Student: The target is a DUF1257 domain-containing protein from Thermoproteota, with this sequence: MVMSHWTVAKVQIKNPNMDLLKKALQIIAKELNVNKVVENYVVHGYRHSQQCQLAIPIRLKYGNGYGVHIDKHGNVNVVVDDHGAPLSSQQFANKLVQYYTALAIMQLAPQLGFQVSQVNELEKGIMIDLVR

The starting binder is this nanobody: EVQLQASGGGLVQAGGSLRLSCAASRSIASANSLGWYRQAPGKQRELVASIDILDFTKYPDSVKGRFAISRDNAENTVYLQMNSLKPEDTAVYYCNTRYFSGREFWGQGTQVTVSS

The predicted pose of the binder on its target:
């Protein structure tokens, strides 16, 4: 019996800034010991596939990586066969939202006259310390 | 585990320039902060320059306008251009990477000596 687990997890981001989304993926890739984020990649599992705009290639039991698919309505989804994977699709989606949001805040802060002094990942989120 | 190798230090006359390099064994593209610190004998290690994942930089007033941090993500290397050097800049210079996980890595350091 095949124990594959093709999953799709919604990312709570709409119409993302693609440069920031890629940087957020680069952070997650580092945590997974993957040195690349690729574009236009077909993610597959045992009997499924999905064309994704961005992906983290990683050898998985039945899959070839975590994909990020943005549909025609701007909805963002993580696509992966996550059987035996280091992160579930939902864990990956949660990290993606957290890093993307932190990067968006870091990008906005100087425009509002703040300097980012420290950024820390905590168990419940990412803390960004701002100074003037 | 990220290993950092700083190089480019040496003896230089006041008013001169040096360029420090820091080679990382793994990707620096995803680091939330890359930095150069220095420590003179009997003093605490202090920040000299930092650059974040969005390329925003920070410098203390003591080096602002004279030092410039940069990075080359393709080569996994961080640089510090040091101009208009003063004897007060004499120190061991250390590179540092900090990741969003809170993990932080330090190089061994390279000596910079500025003679009057």
């Amino acid at each position: 019996m095949v124990m594959s687990h093709w999953t799709v997890a919604k990312v709570q981001i709409k119409n993302p800034n693609m440069d920031l989304l890629k940087k957020a993926l680069q952070i997650i890739a580092k945590e997974l010991n993957v040195n690349k984020v690729v574009e236009n990649y077909v993610v597959h599992g045992y009997r499924h596939s999905q064309q994704c705009q961005l992906a983290i290639p990683i050898r998985l039991k039945y899959g070839n990586g975590y994909g990020v698919h943005i549909d025609k309505h701007g909805n963002v989804n993580v696509v992966v066969d996550d059987h035996g994977a280091p992160l579930s699709s939902q864990q990956f989606a949660n990290k993606l939202v957290q890093y993307y949001t932190a990067l968006a805040i870091m990008q906005l802060a100087p425009q509002l006259g703040f300097q980012v002094s420290q950024v820390n990942e905590l168990e419940k989120g990412i803390m960004i310390d701002l100074v003037r | 585990e990220v290993q950092l190798q700083a190089s480019g230090g040496g003896l230089v006359q006041a008013g001169g320039s040096l360029r420090l390099s820091c080679a990382a064994s793994r990707s620096i593209a995803s680091a939330n902060s890359l930095g150069w610190y220095r420590q003179a004998p009997g003093k605490q290690r202090e920040l000299v320059a930092s650059i974040d994942i969005l390329d925003f930089t920070k410098y203390p007033d003591s080096v602002k306008g004279r030092f410039a941090i940069s990075r080359d993500n393709a080569e996994n290397t961080v640089y510090l251009q040091m101009n208009s050097l003063k004897p007060e800049d004499t120190a061991v210079y250390y590179c540092n990477t900090r990741y969003f996980s809170g993990r932080e890595f330090w190089g061994q350091g390279t000596q910079v000596t500025v003679s009057s």

Where do they meet?

Tutor: All structures and binding effects here are inferred by computation, not observed. Numbering is sequential along each chain, without an antibody scheme. The binder's I53 and L54 in CDR2 lie against target helices, around I27, L103 and M106. In CDR3, F100 touches target I27, Y99 and V119, and pairs backbone to backbone with the target strand at E121.

Student: Would S30A/F56Y hurt how this binder sticks to the target?

Tutor: No, it should help, actually, and becomes the baseline. In CDR1, S30 rests on target Q26 and I27, whereas alanine meets I27 and K30. In CDR2, Y56 keeps phenylalanine's contact with target P110 and adds a hydrogen bond to the Q107 backbone. Either the less polar alanine or the new hydroxyl could be responsible.

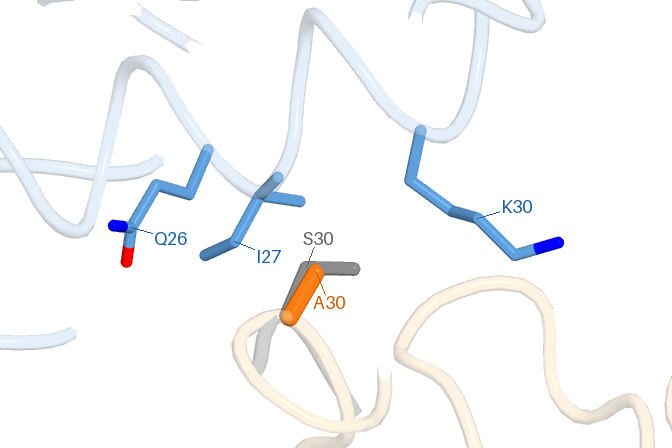
S30A is shown with the old side chain gray, the new one orange, and target Q26, I27 and K30 blue. Throughout, dashed lines are the polar contacts of just the one model drawn; the description keeps to bonds found in a majority of the models.

Student: Would you expect R26I/L54V to help the binder engage?

Tutor: Yes, it's predicted to help greatly, and both mutations carry forward. In CDR1, R26 only grazes target N33, while isoleucine leans on target K30. Valine at 54 keeps target M106 and Q107 but trades K23 for L103. Binder D52 and I53 now reach M106, and D55 forms a salt bridge with K23, though Y56 loses its hydrogen bond. The shorter valine may let CDR2 settle closer, but I26 could share the credit.

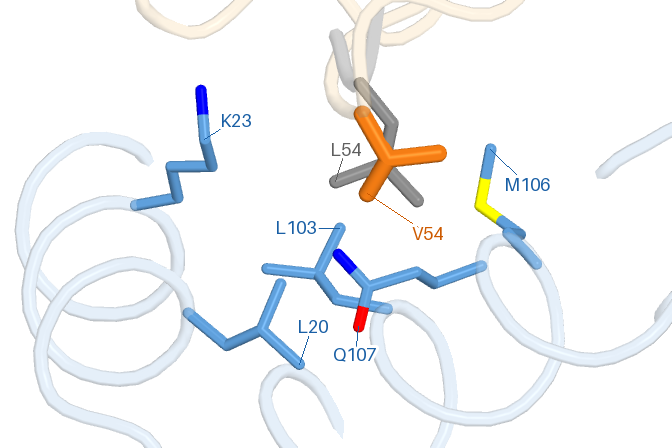
L54V is shown among target K23, L103, M106 and Q107.

Student: What do you predict for complex formation with Y56F/R98K?

Tutor: It should be strongly disfavoured, so the baseline stays. Beforehand, Y56 rests on target P110, and R98 in CDR3 hydrogen-bonds to target N120. The variant has no reliable predicted placement, so contacts can't explain why such conservative mutations cost so much together.

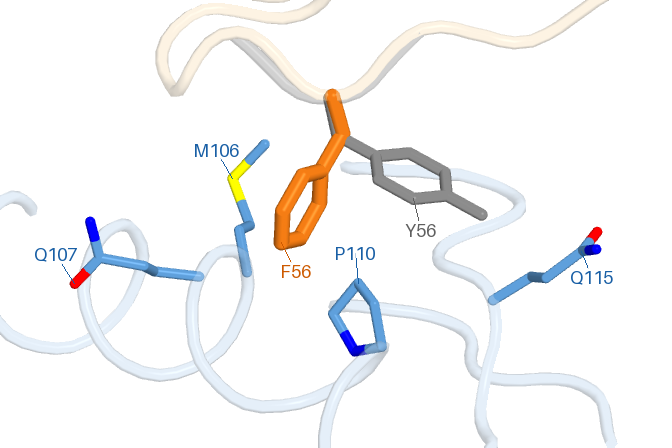
Y56F is overlaid on the baseline pose near target Q107 and P110.

Student: Would N32Y/V54Y hurt binding?

Tutor: Yes, it's predicted to hurt badly, and is dropped. In CDR1, Y32 keeps asparagine's hydrogen bond to the target V119 backbone and adds packing against M106, Q118 and V119. Y54 retains valine's partners and hydrogen-bonds to the target L103 backbone. Binder F100 gains contacts too, but I26 leaves target K30, and I53 loses target K23 and I27. The bulky rings may push their neighbours out of position.

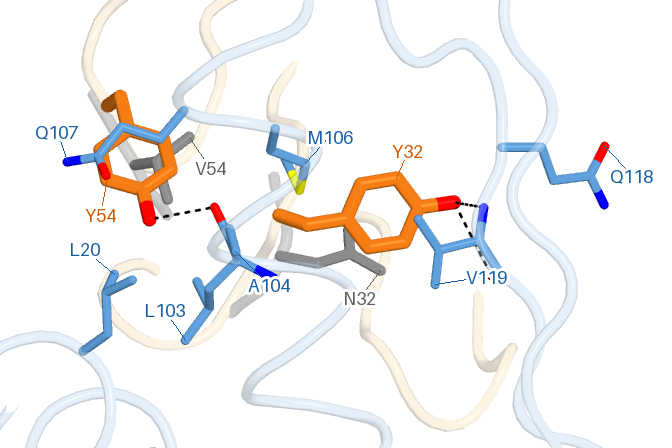
N32Y/V54Y is shown with target L103, M106, Q107, Q118 and V119.

Student: Should V54L/Y56S improve engagement?

Tutor: No, it should hinder it, so the baseline holds. Serine gives up tyrosine's contact with target P110. Leucine shifts from target L103 back to K23, while binder D52 and I53 lose M106 and D55 loses its salt bridge. Those contacts arrive and leave with valine, suggesting that it suits this loop, although the missing ring may also matter.

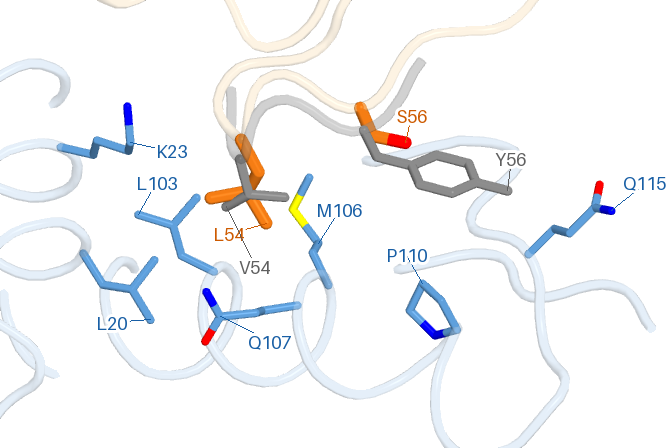
V54L/Y56S is shown beside target K23, L103, M106 and P110.

Student: Predict how R98H/F100L affects complex formation.

Tutor: It's predicted to be heavily disfavoured, and neither mutation stays. In the baseline, R98 bonds to target N120, and F100 nestles among target I27, Y99, V119 and I126. Leucine may fill that hydrophobic patch less well, but the variant can't be placed with confidence, and histidine could contribute.

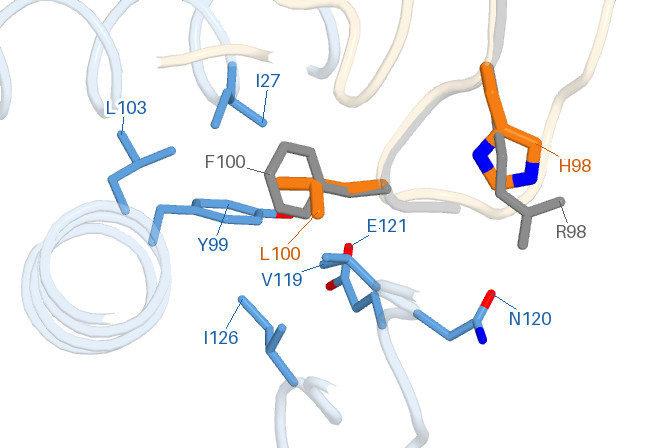
R98H/F100L is overlaid on the baseline pose by target I27, Y99, V119, N120 and I126.

Student: Would V54Q/R98K weaken the binder's hold?

Tutor: Yes, a large loss is predicted, leaving the baseline unchanged. No dependable pose emerges. Glutamine puts a polar group where valine meets the greasy target L103 and M106, and lysine may not reproduce arginine's bond to target N120. Their effects can't be separated here.

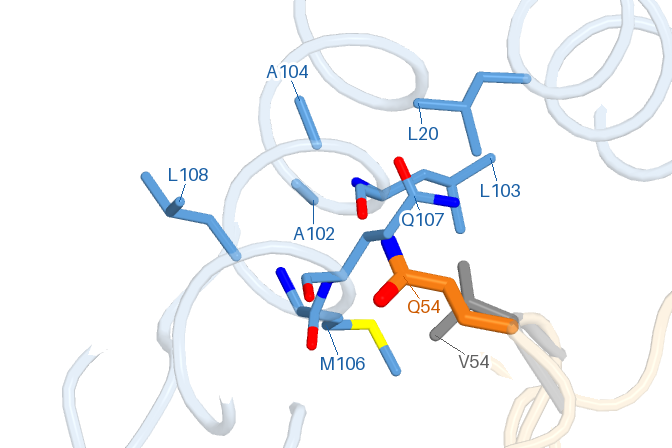
V54Q is overlaid on the baseline pose near target L103, M106 and Q107.

Student: Would you expect N32L/R98K to help engagement?

Tutor: Yes, it should help, and this is the new baseline. L32 exchanges asparagine's hydrogen bond to the target V119 backbone for packing against M106 and V119. K98 loses target N120 and finds no lasting partner. Leucine plausibly suits that nonpolar surface. The arginine's bond appears dispensable in this setting, so the earlier losses with R98K may depend on its companion mutations.

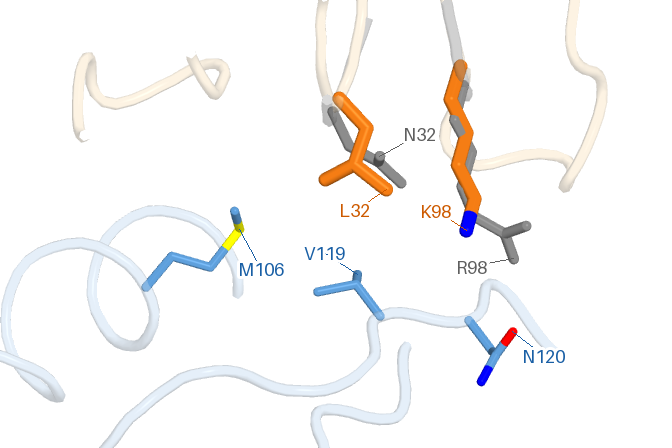
N32L/R98K is shown with target M106, V119 and N120.

Student: What is the outlook for the complex with L32M/V54P?

Tutor: Formation is predicted to be strongly disfavoured, so L32 and V54 remain. Both touch target M106, with L32 also on V119 and V54 on L103 and Q107. Proline might distort CDR2, and flexible methionine might pack less firmly, but without a trustworthy pose those are guesses.

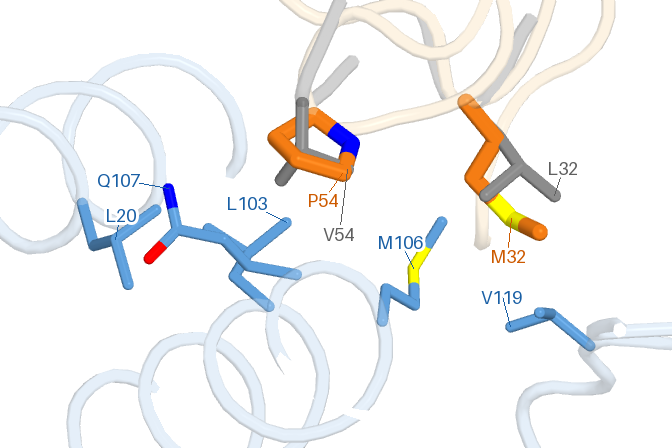
L32M/V54P is overlaid on the baseline pose beside target L103, M106, Q107 and V119.

Student: Would A30F/K58N hurt how it sticks?

Tutor: Yes, it's predicted to hurt severely, and isn't kept. Binder residue 30 switches from target K30 to Q26, while residue 58 in CDR2 merely brushes target Q115 instead of V116. Binder F100 gains target L103, but binder I26 and Y99 both lose K30, and the D55 salt bridge breaks. A ring in place of alanine may be too bulky against this helix.

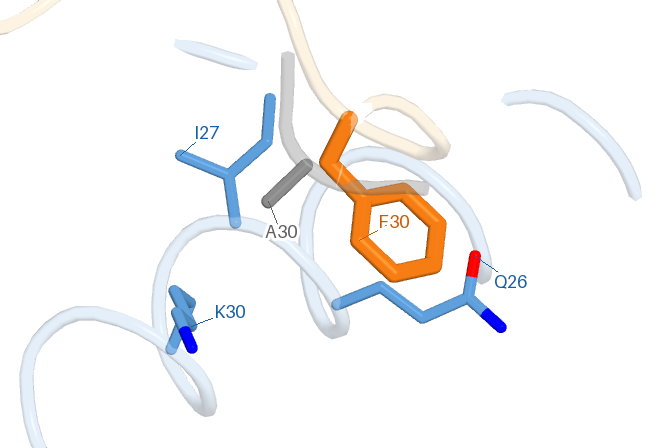
A30F is shown against target Q26, I27 and K30.

Student: Do you expect Y56V/Y99Q to aid engagement?

Tutor: No, it should hinder engagement, and the baseline stands. Y56 there touches target P110 and Q107 and again bonds to the Q107 backbone; valine keeps only P110. In CDR3, binder Y99 lies against target K30, which glutamine only skims. Binder A30 gains target I27, but I26 loses K30 and F100 loses I126. The broad rings probably cover these surfaces better.

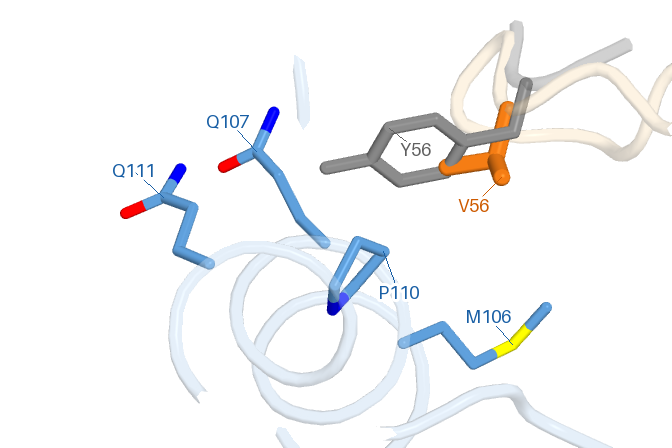
Y56V is shown near target Q107, P110 and Q111.

Student: Predict the effect of I53E/F100L on complex formation.

Tutor: It should be sharply disfavoured, so the variant is set aside. I53 sits on target I27, L103 and M106, with a backbone hydrogen bond to K23. Glutamate would bring a charge into that greasy patch, while leucine removes the ring from F100's neighbouring one. Either could be costly, though no convincing bound arrangement is available to check.

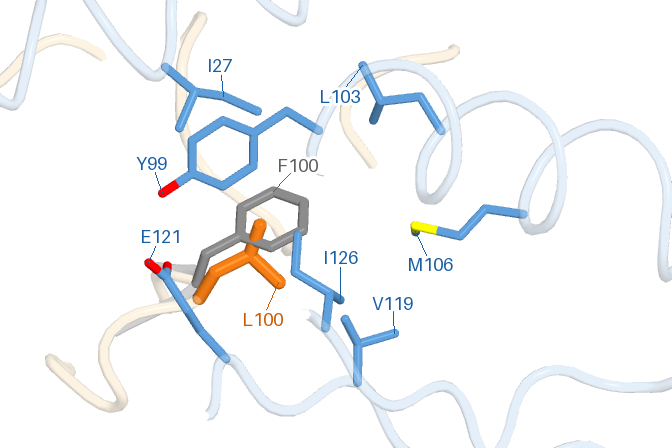
F100L is overlaid on the baseline pose among target I27, Y99, V119 and I126.

Student: Would L32F/Y99L harm binding?

Tutor: Yes, considerable harm is predicted, and neither is adopted. F32 touches target M106 and V119 just as leucine does. L99 loses tyrosine's contact with target K30, and binder F100 loses target I126. The missing tyrosine or crowding at 32 may matter, but these modest contact changes don't fully explain so large a drop.

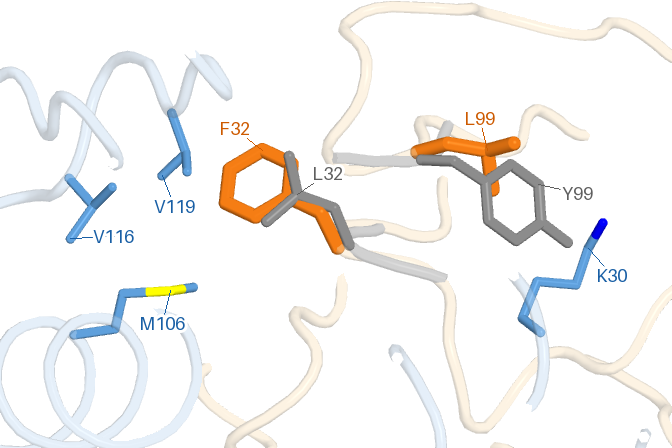
L32F/Y99L is shown with target K30, M106 and V119.

Student: Would you expect K58T/S101R to help it engage?

Tutor: No, it should be a hindrance, so the baseline is retained. Threonine loses K58's faint touch on target V116. In CDR3, S101 hardly reaches target E121, whereas arginine packs against it and forms a salt bridge. However, R101 also approaches target K95, and binder R103 comes near target K30. Repulsion between these positive charges may outweigh the bridge.

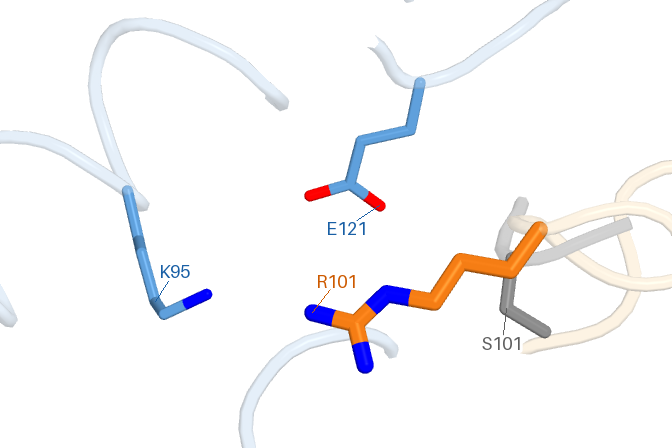
S101R is shown with target K95 and E121.

Student: How should complex formation respond to D52I/D55L?

Tutor: It's predicted to be greatly disfavoured, so both aspartates stay. D52 rests against target M106, and D55 pairs with target K23. Leucine can't make that salt bridge, and the aspartates may also help shape CDR2. The variant's placement is too uncertain to say more.

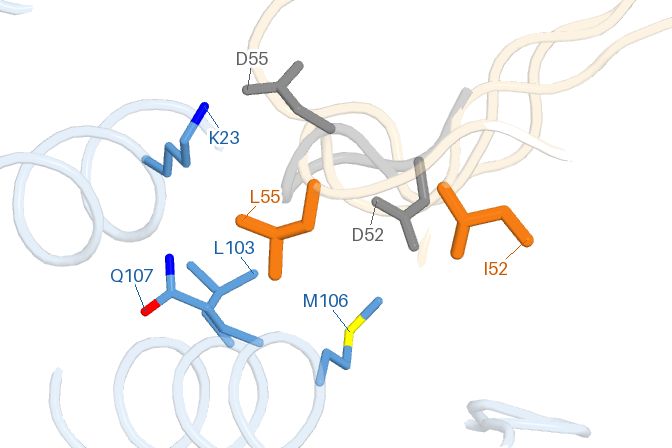
D52I/D55L is overlaid on the baseline pose near target K23 and M106.

Student: Which design comes out best overall?

Tutor: The one carrying R26I/S30A/N32L/L54V/F56Y/R98K. It is predicted to bind far better than the start, and its modelled interface is confident. Its sequence is: EVQLQASGGGLVQAGGSLRLSCAASISIAAALSLGWYRQAPGKQRELVASIDIVDYTKYPDSVKGRFAISRDNAENTVYLQMNSLKPEDTAVYYCNTKYFSGREFWGQGTQVTVSS

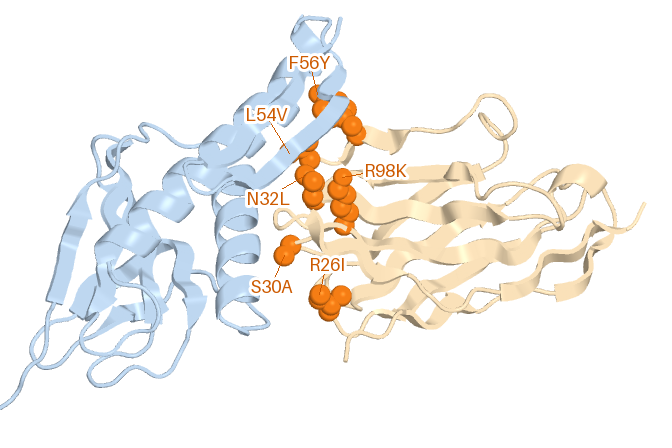
The final complex shows the target pale blue and the binder pale orange, with side chains that differ from the start as orange spheres.

Student: So what does this target want from a binder?

Tutor: The predictions favour a closely fitted hydrophobic centre: aliphatic L32, I53 and compact V54 around target M106, with aromatic F100 among target I27, Y99, V119 and I126, its backbone paired to E121. Around that, they favour acidic D55 facing target K23, tyrosine at 56 on target Q107 and P110, and binder I26, small A30 and aromatic Y99 against target K30.

Since the mutations come in pairs, these individual preferences are inferences. With that caution, the predictions argue against large rings at binder positions 30, 32 and 54, polar side chains at 53 and 54, and removing the rings at 56, 99 and 100. They also discourage making both 52 and 55 hydrophobic, or adding positive charge near the target's lysines.